Student: The target is 3-hydroxyacyl-[acyl-carrier-protein] dehydratase from Dyadobacter, and the binder is an antibody Fv with a heavy chain (HC) and a light chain (LC).
Target sequence: MFLNSLYTVRSIDQEEGVIMAEIRLDASHPIYRGHFPGMPVTPGVIQLEIVKEIMQQHLGRKLRLKNMRTCKFLQILNPEETPVVNIGIKFTDGEFLEVMSSGSFKETVYFKAQSSYA
Starting antibody, with each chain numbered sequentially from its own first residue: VH: QVQLVQSGAEVRKPGASVTVSCKTSGYTSTNRKTVWVRQAPGQGLEWMGVISPSSGDAYFAQKFKGRVTLTRDTSTSTVFMELSSLRSDDTAIYYCARGGFNKEYLFFAYGLDFWGQGTLVTVSS VL: DIVMTQSPLSLPVTPGEAASISCRSSQSLLNNDGYNYLDWYLQKPGQSPQLLIYLVSNRHTGVPHRFSGSGSGTEFTLKISRVEAEDVGVYYCMQGRGDRTFGQGTKVEIK

Tutor: Every structure and every binding outcome discussed here is inferred by computation; none has been observed in an experiment.

Student: The first round changes HC Arg98 to Glu, in CDR-H3. That reverses the side chain's charge. What happens?

Tutor: It brings a large predicted loss, so the starting design remains the parent. Arg98 forms a salt bridge with target Glu15, while Glu98 has no steady contact with the target. The likely reason is repulsion, since the edit sets one negative charge near another. The neighbors shift too: HC Arg32 loses its own salt bridge to Glu15, HC Ser54 loses a hydrogen bond to target Glu22, and HC Lys103 trades its salt bridge with target Glu16 for one with Glu15.

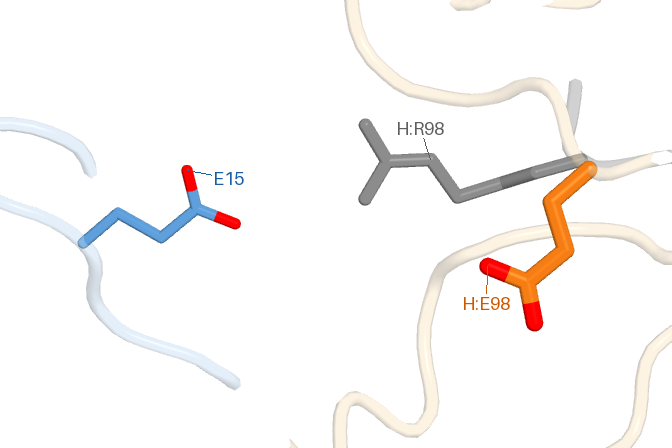
HC Arg98 to Glu, with the old side chain in gray, the new one in orange and target Glu15 in blue. Throughout, dashed lines are the polar contacts of just the one model drawn; the discussion ignores those that don't recur across predictions.

Student: Next is HC Arg32 to Phe, in CDR-H1. A charged side chain gives way to an aromatic one.

Tutor: Predicted binding is far weaker, and the parent is unchanged. Arg32 pairs with target Glu15 and also rests against target Met20; Phe32 keeps neither contact steadily. A neutral ring can't answer the charge of Glu15, which probably matters here. HC Lys103 does pick up a salt bridge to Glu15, but HC Arg98 loses its own, and HC Asn31 gives up a hydrogen bond to target Ser11.

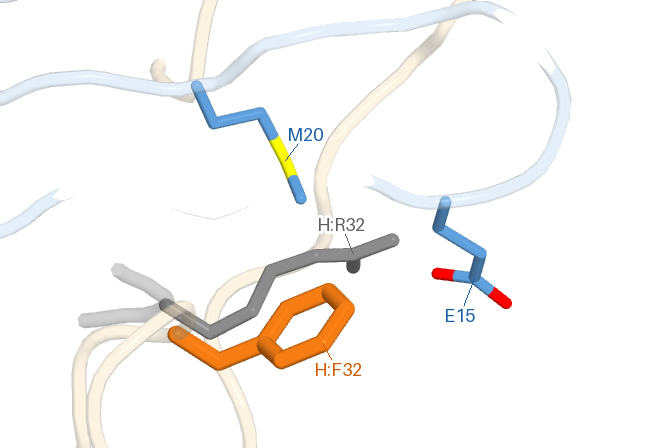
HC Arg32 to Phe, shown with target Glu15 and Met20.

Student: This round makes two edits together in CDR-H3: HC Phe101 to Tyr and HC Tyr105 to Lys. How does the pair do?

Tutor: The pair is predicted to bind more weakly, a plain loss, and neither edit is kept. Tyr101 still lies against target Val18 and Met20, just as Phe101 does. Residue 105 has only slight contact either way, near target Lys112 as Tyr and near target Ser102 as Lys. Around them, HC Arg98 loses its salt bridge to Glu15 and HC Asn31 its hydrogen bond to target Asp13. One possible reason is that Lys105 adds positive charge without finding an acidic partner, but this round can't separate the two edits.

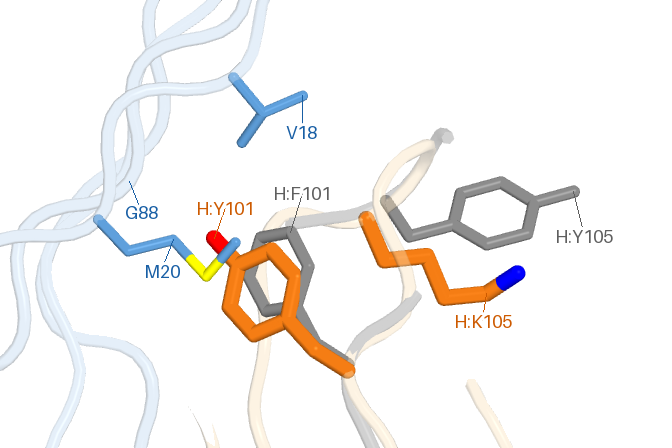
HC Phe101 to Tyr and HC Tyr105 to Lys, shown with target Val18, Met20 and Gly88.

Student: Another pair in CDR-H3: HC Leu106 to Arg and HC Phe107 to Tyr. Both new side chains are more polar.

Tutor: This pair falls far behind the parent in the prediction, so both edits are dropped. Leu106 nestles among target Gly88, Lys90, Met100, Ser101 and Ser102, and its backbone hydrogen-bonds to Ser102. Arg106 is left with a slight touch on Ser102. Tyr107 leaves target Val109 for Met20 and Asn86, gaining a hydrogen bond to Asn86. A long, charged side chain probably suits Leu106's snug site poorly, though the loss belongs to the pair and can't be divided between them.

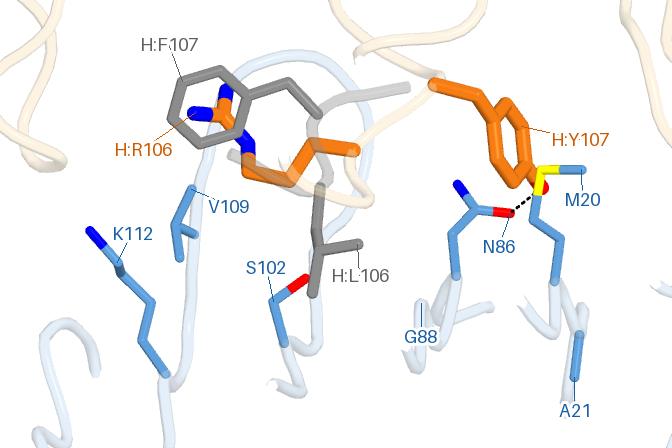
HC Leu106 to Arg and HC Phe107 to Tyr, shown with target Met20, Ala21, Asn86, Gly88, Ser102, Val109 and Lys112.

Student: Now the light chain: LC Asp33 to Lys, in CDR-L1. It's another charge reversal.

Tutor: A large predicted loss again, and the parent stands. Asp33 sits against target Val109, whereas Lys33 moves over to target Leu74. Target Lys112 is close by, so the new positive charge is probably unwelcome there. HC Tyr110 gains contact with target Glu107, including a hydrogen bond to its backbone, yet that doesn't rescue the edit.

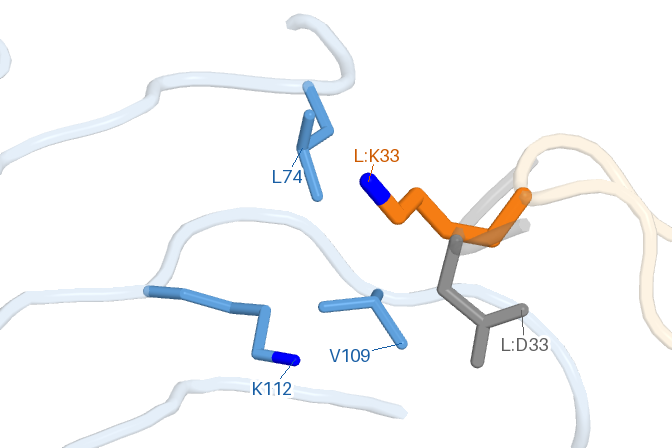
LC Asp33 to Lys, shown with target Leu74, Val109 and Lys112.

Student: LC Tyr37 to Phe, also in CDR-L1, removes just a hydroxyl. Does that matter?

Tutor: It does: the edit comes out ahead in the prediction and is carried forward, so the parent now has LC Phe37. Tyr37 has no steady contact with the target, while Phe37 settles against target Glu107. Without its polar hydroxyl, the ring may be easier to bury at the interface. Nearby, LC Asn32 now touches target Thr108 and LC Asp33 reaches Leu74.

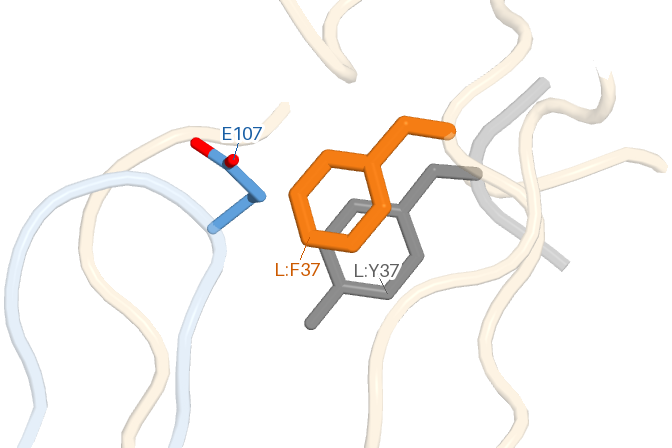
LC Tyr37 to Phe, shown with target Glu107.

Student: On that new parent, LC Asn31 becomes Phe, again in CDR-L1.

Tutor: The edit is predicted to bind much more weakly, and Asn31 stays. Asn31 lies against target Glu107 and its side chain hydrogen-bonds to that residue's backbone. Phe31 covers Glu107 and Thr108 but has no polar group to replace the bond, which is the likeliest cost. LC Asn32 also loses Thr108, and LC Asp33 loses Leu74 and Lys112.

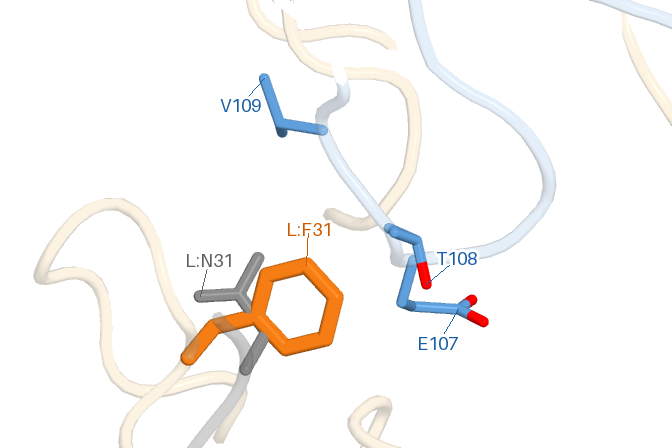
LC Asn31 to Phe, shown with target Glu107, Thr108 and Val109.

Student: HC Ser55 to Thr, in CDR-H2, adds one methyl group. What does the prediction say?

Tutor: Predicted binding is about level with the parent, so the edit isn't adopted. Ser55 only grazes target Arg10 and Glu22; Thr55 makes firmer contact with Arg10, while HC Tyr59 loses its contact with target Lys106. With so small a change in size and none in charge, a near tie is unsurprising.

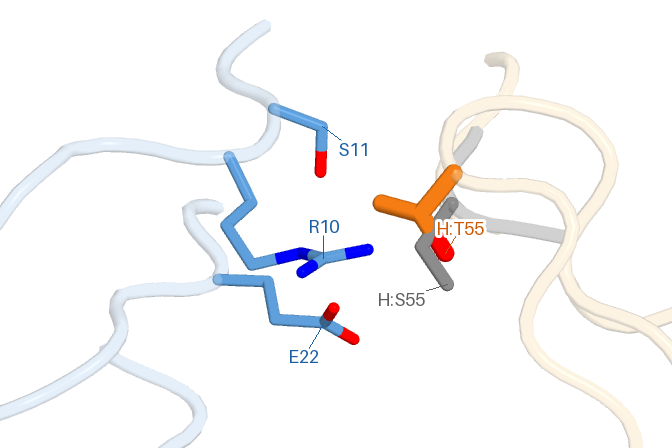
HC Ser55 to Thr, shown with target Arg10, Ser11 and Glu22.

Student: We return to CDR-H3 for HC Arg98 to His. Does position 98 tolerate this one?

Tutor: It appears to: the prediction shows no real change, and the parent keeps Arg98. In the current parent, Arg98 no longer holds target Glu15 steadily, and His98 has no steady contact either. Taken with the large loss for Glu98, this suggests that negative charge is the problem here, rather than the absence of Arg. HC Arg32 loses its salt bridge to Glu15 in this model, yet the overall prediction barely moves.

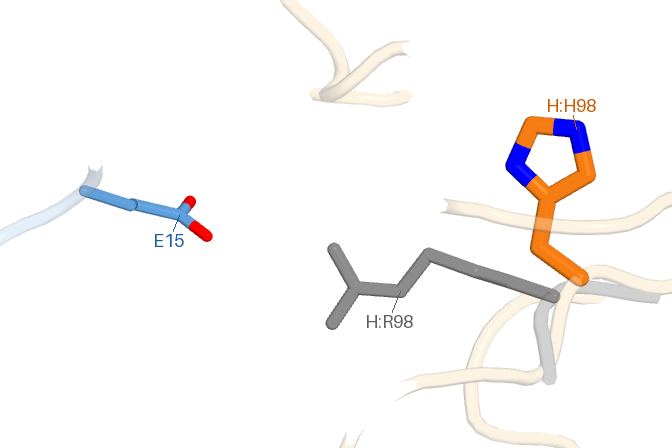
HC Arg98 to His, shown with target Glu15.

Student: HC Phe101 to Tyr comes back, this time alone and with LC Phe37 already in place.

Tutor: Now it is a predicted gain, and Tyr101 joins the parent. Phe101 touches target Val18 and Met20; Tyr101 keeps Met20 and lets go of Val18. HC Lys103 gains contact with Glu15, while HC Phe108 loses Met20. These mixed changes don't clearly explain the gain, though Tyr does preserve an aromatic ring against Met20. The earlier loss came with Lys105 alongside, which casts suspicion on Lys105, but the parent was different then, so that isn't proof.

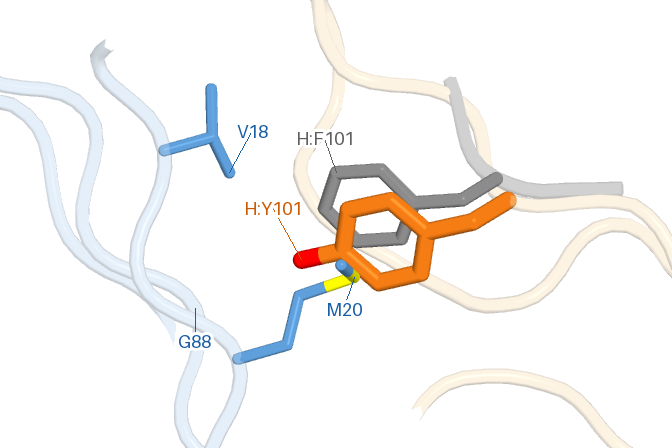
HC Phe101 to Tyr, shown with target Val18, Met20 and Gly88.

Student: Two more edits in CDR-H3 arrive together: HC Phe107 to Leu and HC Tyr110 to Arg.

Tutor: Together they are predicted to bind more tightly, and both are carried forward. Phe107 only brushes target Ser104 and Val109, whereas Leu107 rests firmly on Val109, a sensible match of two greasy side chains. Tyr110 has a slight contact with target Lys106, and Arg110 has no steady one. Elsewhere, HC Thr28 gains a hydrogen bond to Asp13 and HC Ser52 one to Glu22, while HC Thr30 loses its bond to Asp13. The contacts favor Leu107 as the contributor, but the edits were never tested apart.

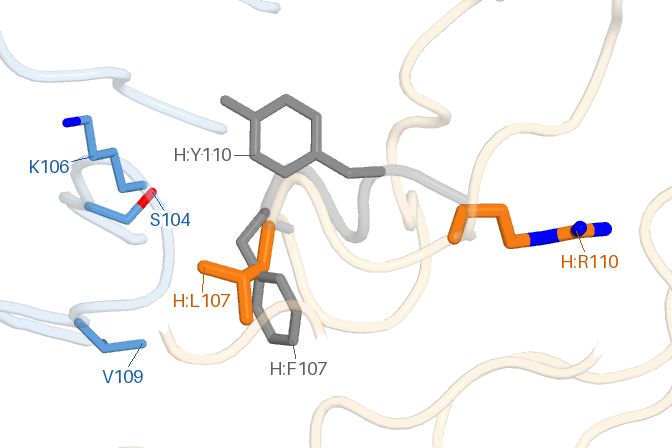
HC Phe107 to Leu and HC Tyr110 to Arg, shown with target Ser104, Lys106 and Val109.

Student: LC Tyr35 to Thr, in CDR-L1, swaps a large ring for a small polar side chain.

Tutor: That edit lands far behind the parent in the prediction, and Tyr35 is retained. Tyr35 itself has only a slight contact with target Lys112, and Thr35 has none that lasts, so direct contacts don't account for the size of the loss. Perhaps the bulky ring helps support the loop. On the heavy chain, contacts with Asp13 pass from Thr28 and Asn31 to Ser29.

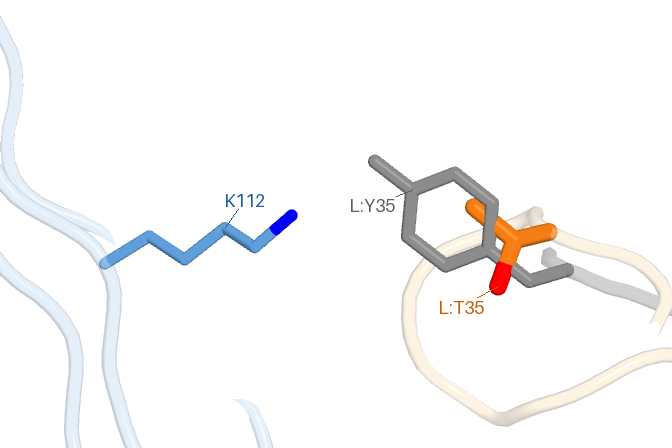
LC Tyr35 to Thr, shown with target Lys112.

Student: LC Gly96 to Tyr, in CDR-L3, goes the other way, from no side chain to a large one.

Tutor: The two are nearly even in the prediction, so Gly96 stays. Both Gly96 and Tyr96 make only slight contact with target Glu107, so the added size seems to find little to hold. HC Ser52 and Ser54 lose their hydrogen bonds to Glu22 in this model, without a clear predicted cost.

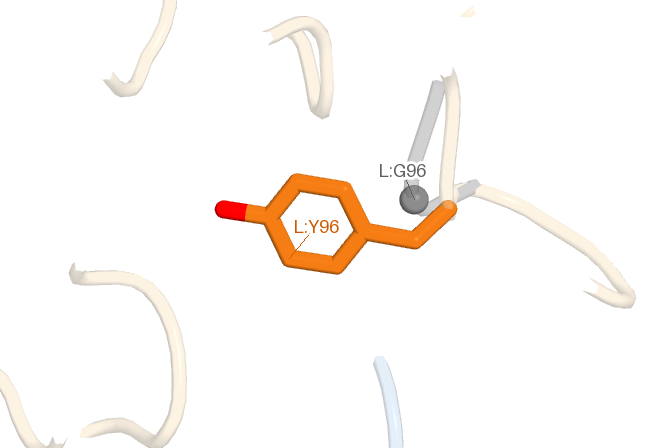
LC Gly96 to Tyr, with no target residue close enough to be drawn.

Student: HC Asp57 to Trp, in CDR-H2, replaces a small acid with the largest aromatic side chain.

Tutor: Predicted binding is far weaker, and Asp57 remains. In the parent, Asp57 lightly touches target Arg10, Arg24 and Val84. With Trp57, the model can't place the antibody on the target with any confidence, so there are no new contacts to interpret. Losing a negative charge beside two arginines is a plausible cause, as is the added bulk.

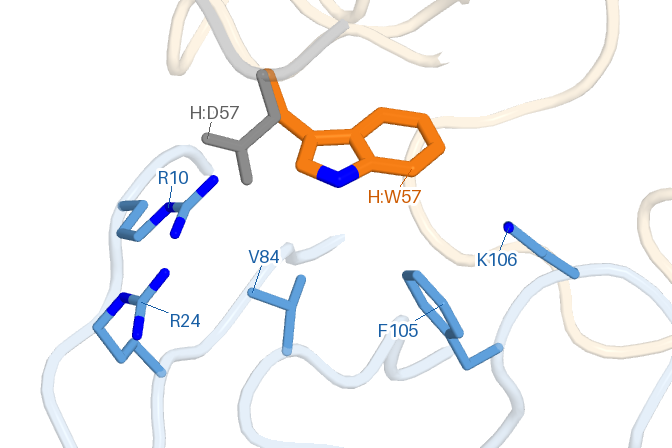
HC Asp57 to Trp, laid onto the parent's pose, with target Arg10, Arg24, Val84, Phe105 and Lys106.

Student: So which design finishes as the overall best?

Tutor: It is the parent from that last round: the starting antibody plus LC Tyr37 to Phe, HC Phe101 to Tyr, HC Phe107 to Leu and HC Tyr110 to Arg. Its predicted binding is far stronger than the starting design's.
Final antibody: VH: QVQLVQSGAEVRKPGASVTVSCKTSGYTSTNRKTVWVRQAPGQGLEWMGVISPSSGDAYFAQKFKGRVTLTRDTSTSTVFMELSSLRSDDTAIYYCARGGYNKEYLLFARGLDFWGQGTLVTVSS VL: DIVMTQSPLSLPVTPGEAASISCRSSQSLLNNDGYNFLDWYLQKPGQSPQLLIYLVSNRHTGVPHRFSGSGSGTEFTLKISRVEAEDVGVYYCMQGRGDRTFGQGTKVEIK

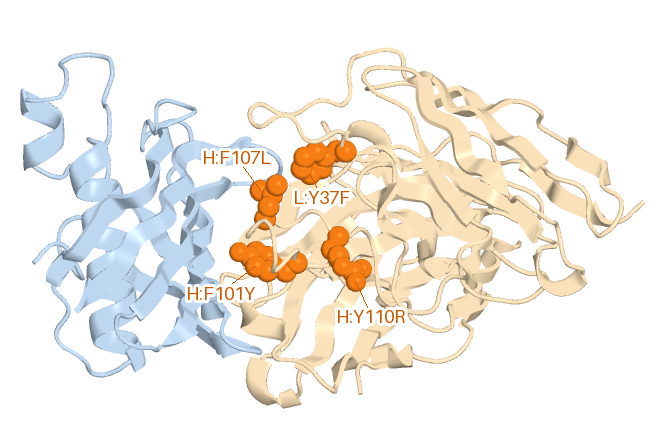
The whole final complex, with the target in pale blue, the antibody in pale orange and the side chains that differ from the start as orange spheres.

Student: What, then, does this target want from a binder?

Tutor: The predictions favor matching its charges first. Target Glu15, Glu16 and Glu22 face HC Arg32, Lys103 and Lys33, and Phe at 32 fares badly. At HC 98, Arg or His will do, but Glu should be avoided. Near target Arg10 and Arg24, keep HC Asp57 rather than Trp; near target Lys112, keep LC Asp33 rather than Lys.

The greasy patch calls for a different approach. HC Leu106 fits among Gly88, Met100 and the neighboring serines, and Arg there is suspect, though it was tried only alongside Tyr107. Leu at HC 107 suits Val109, with the caveat that it arrived with Arg110. An aromatic ring at HC 101 suits Met20, and Tyr is favored when edited alone.

On the light chain, Asn31 should keep its hydrogen bond to the backbone of Glu107, Phe37 is preferred over Tyr, and Tyr35 is worth keeping even though its contacts don't show why. HC Ser55 and LC Gly96 look tolerant of the single changes tried, so they offer little leverage.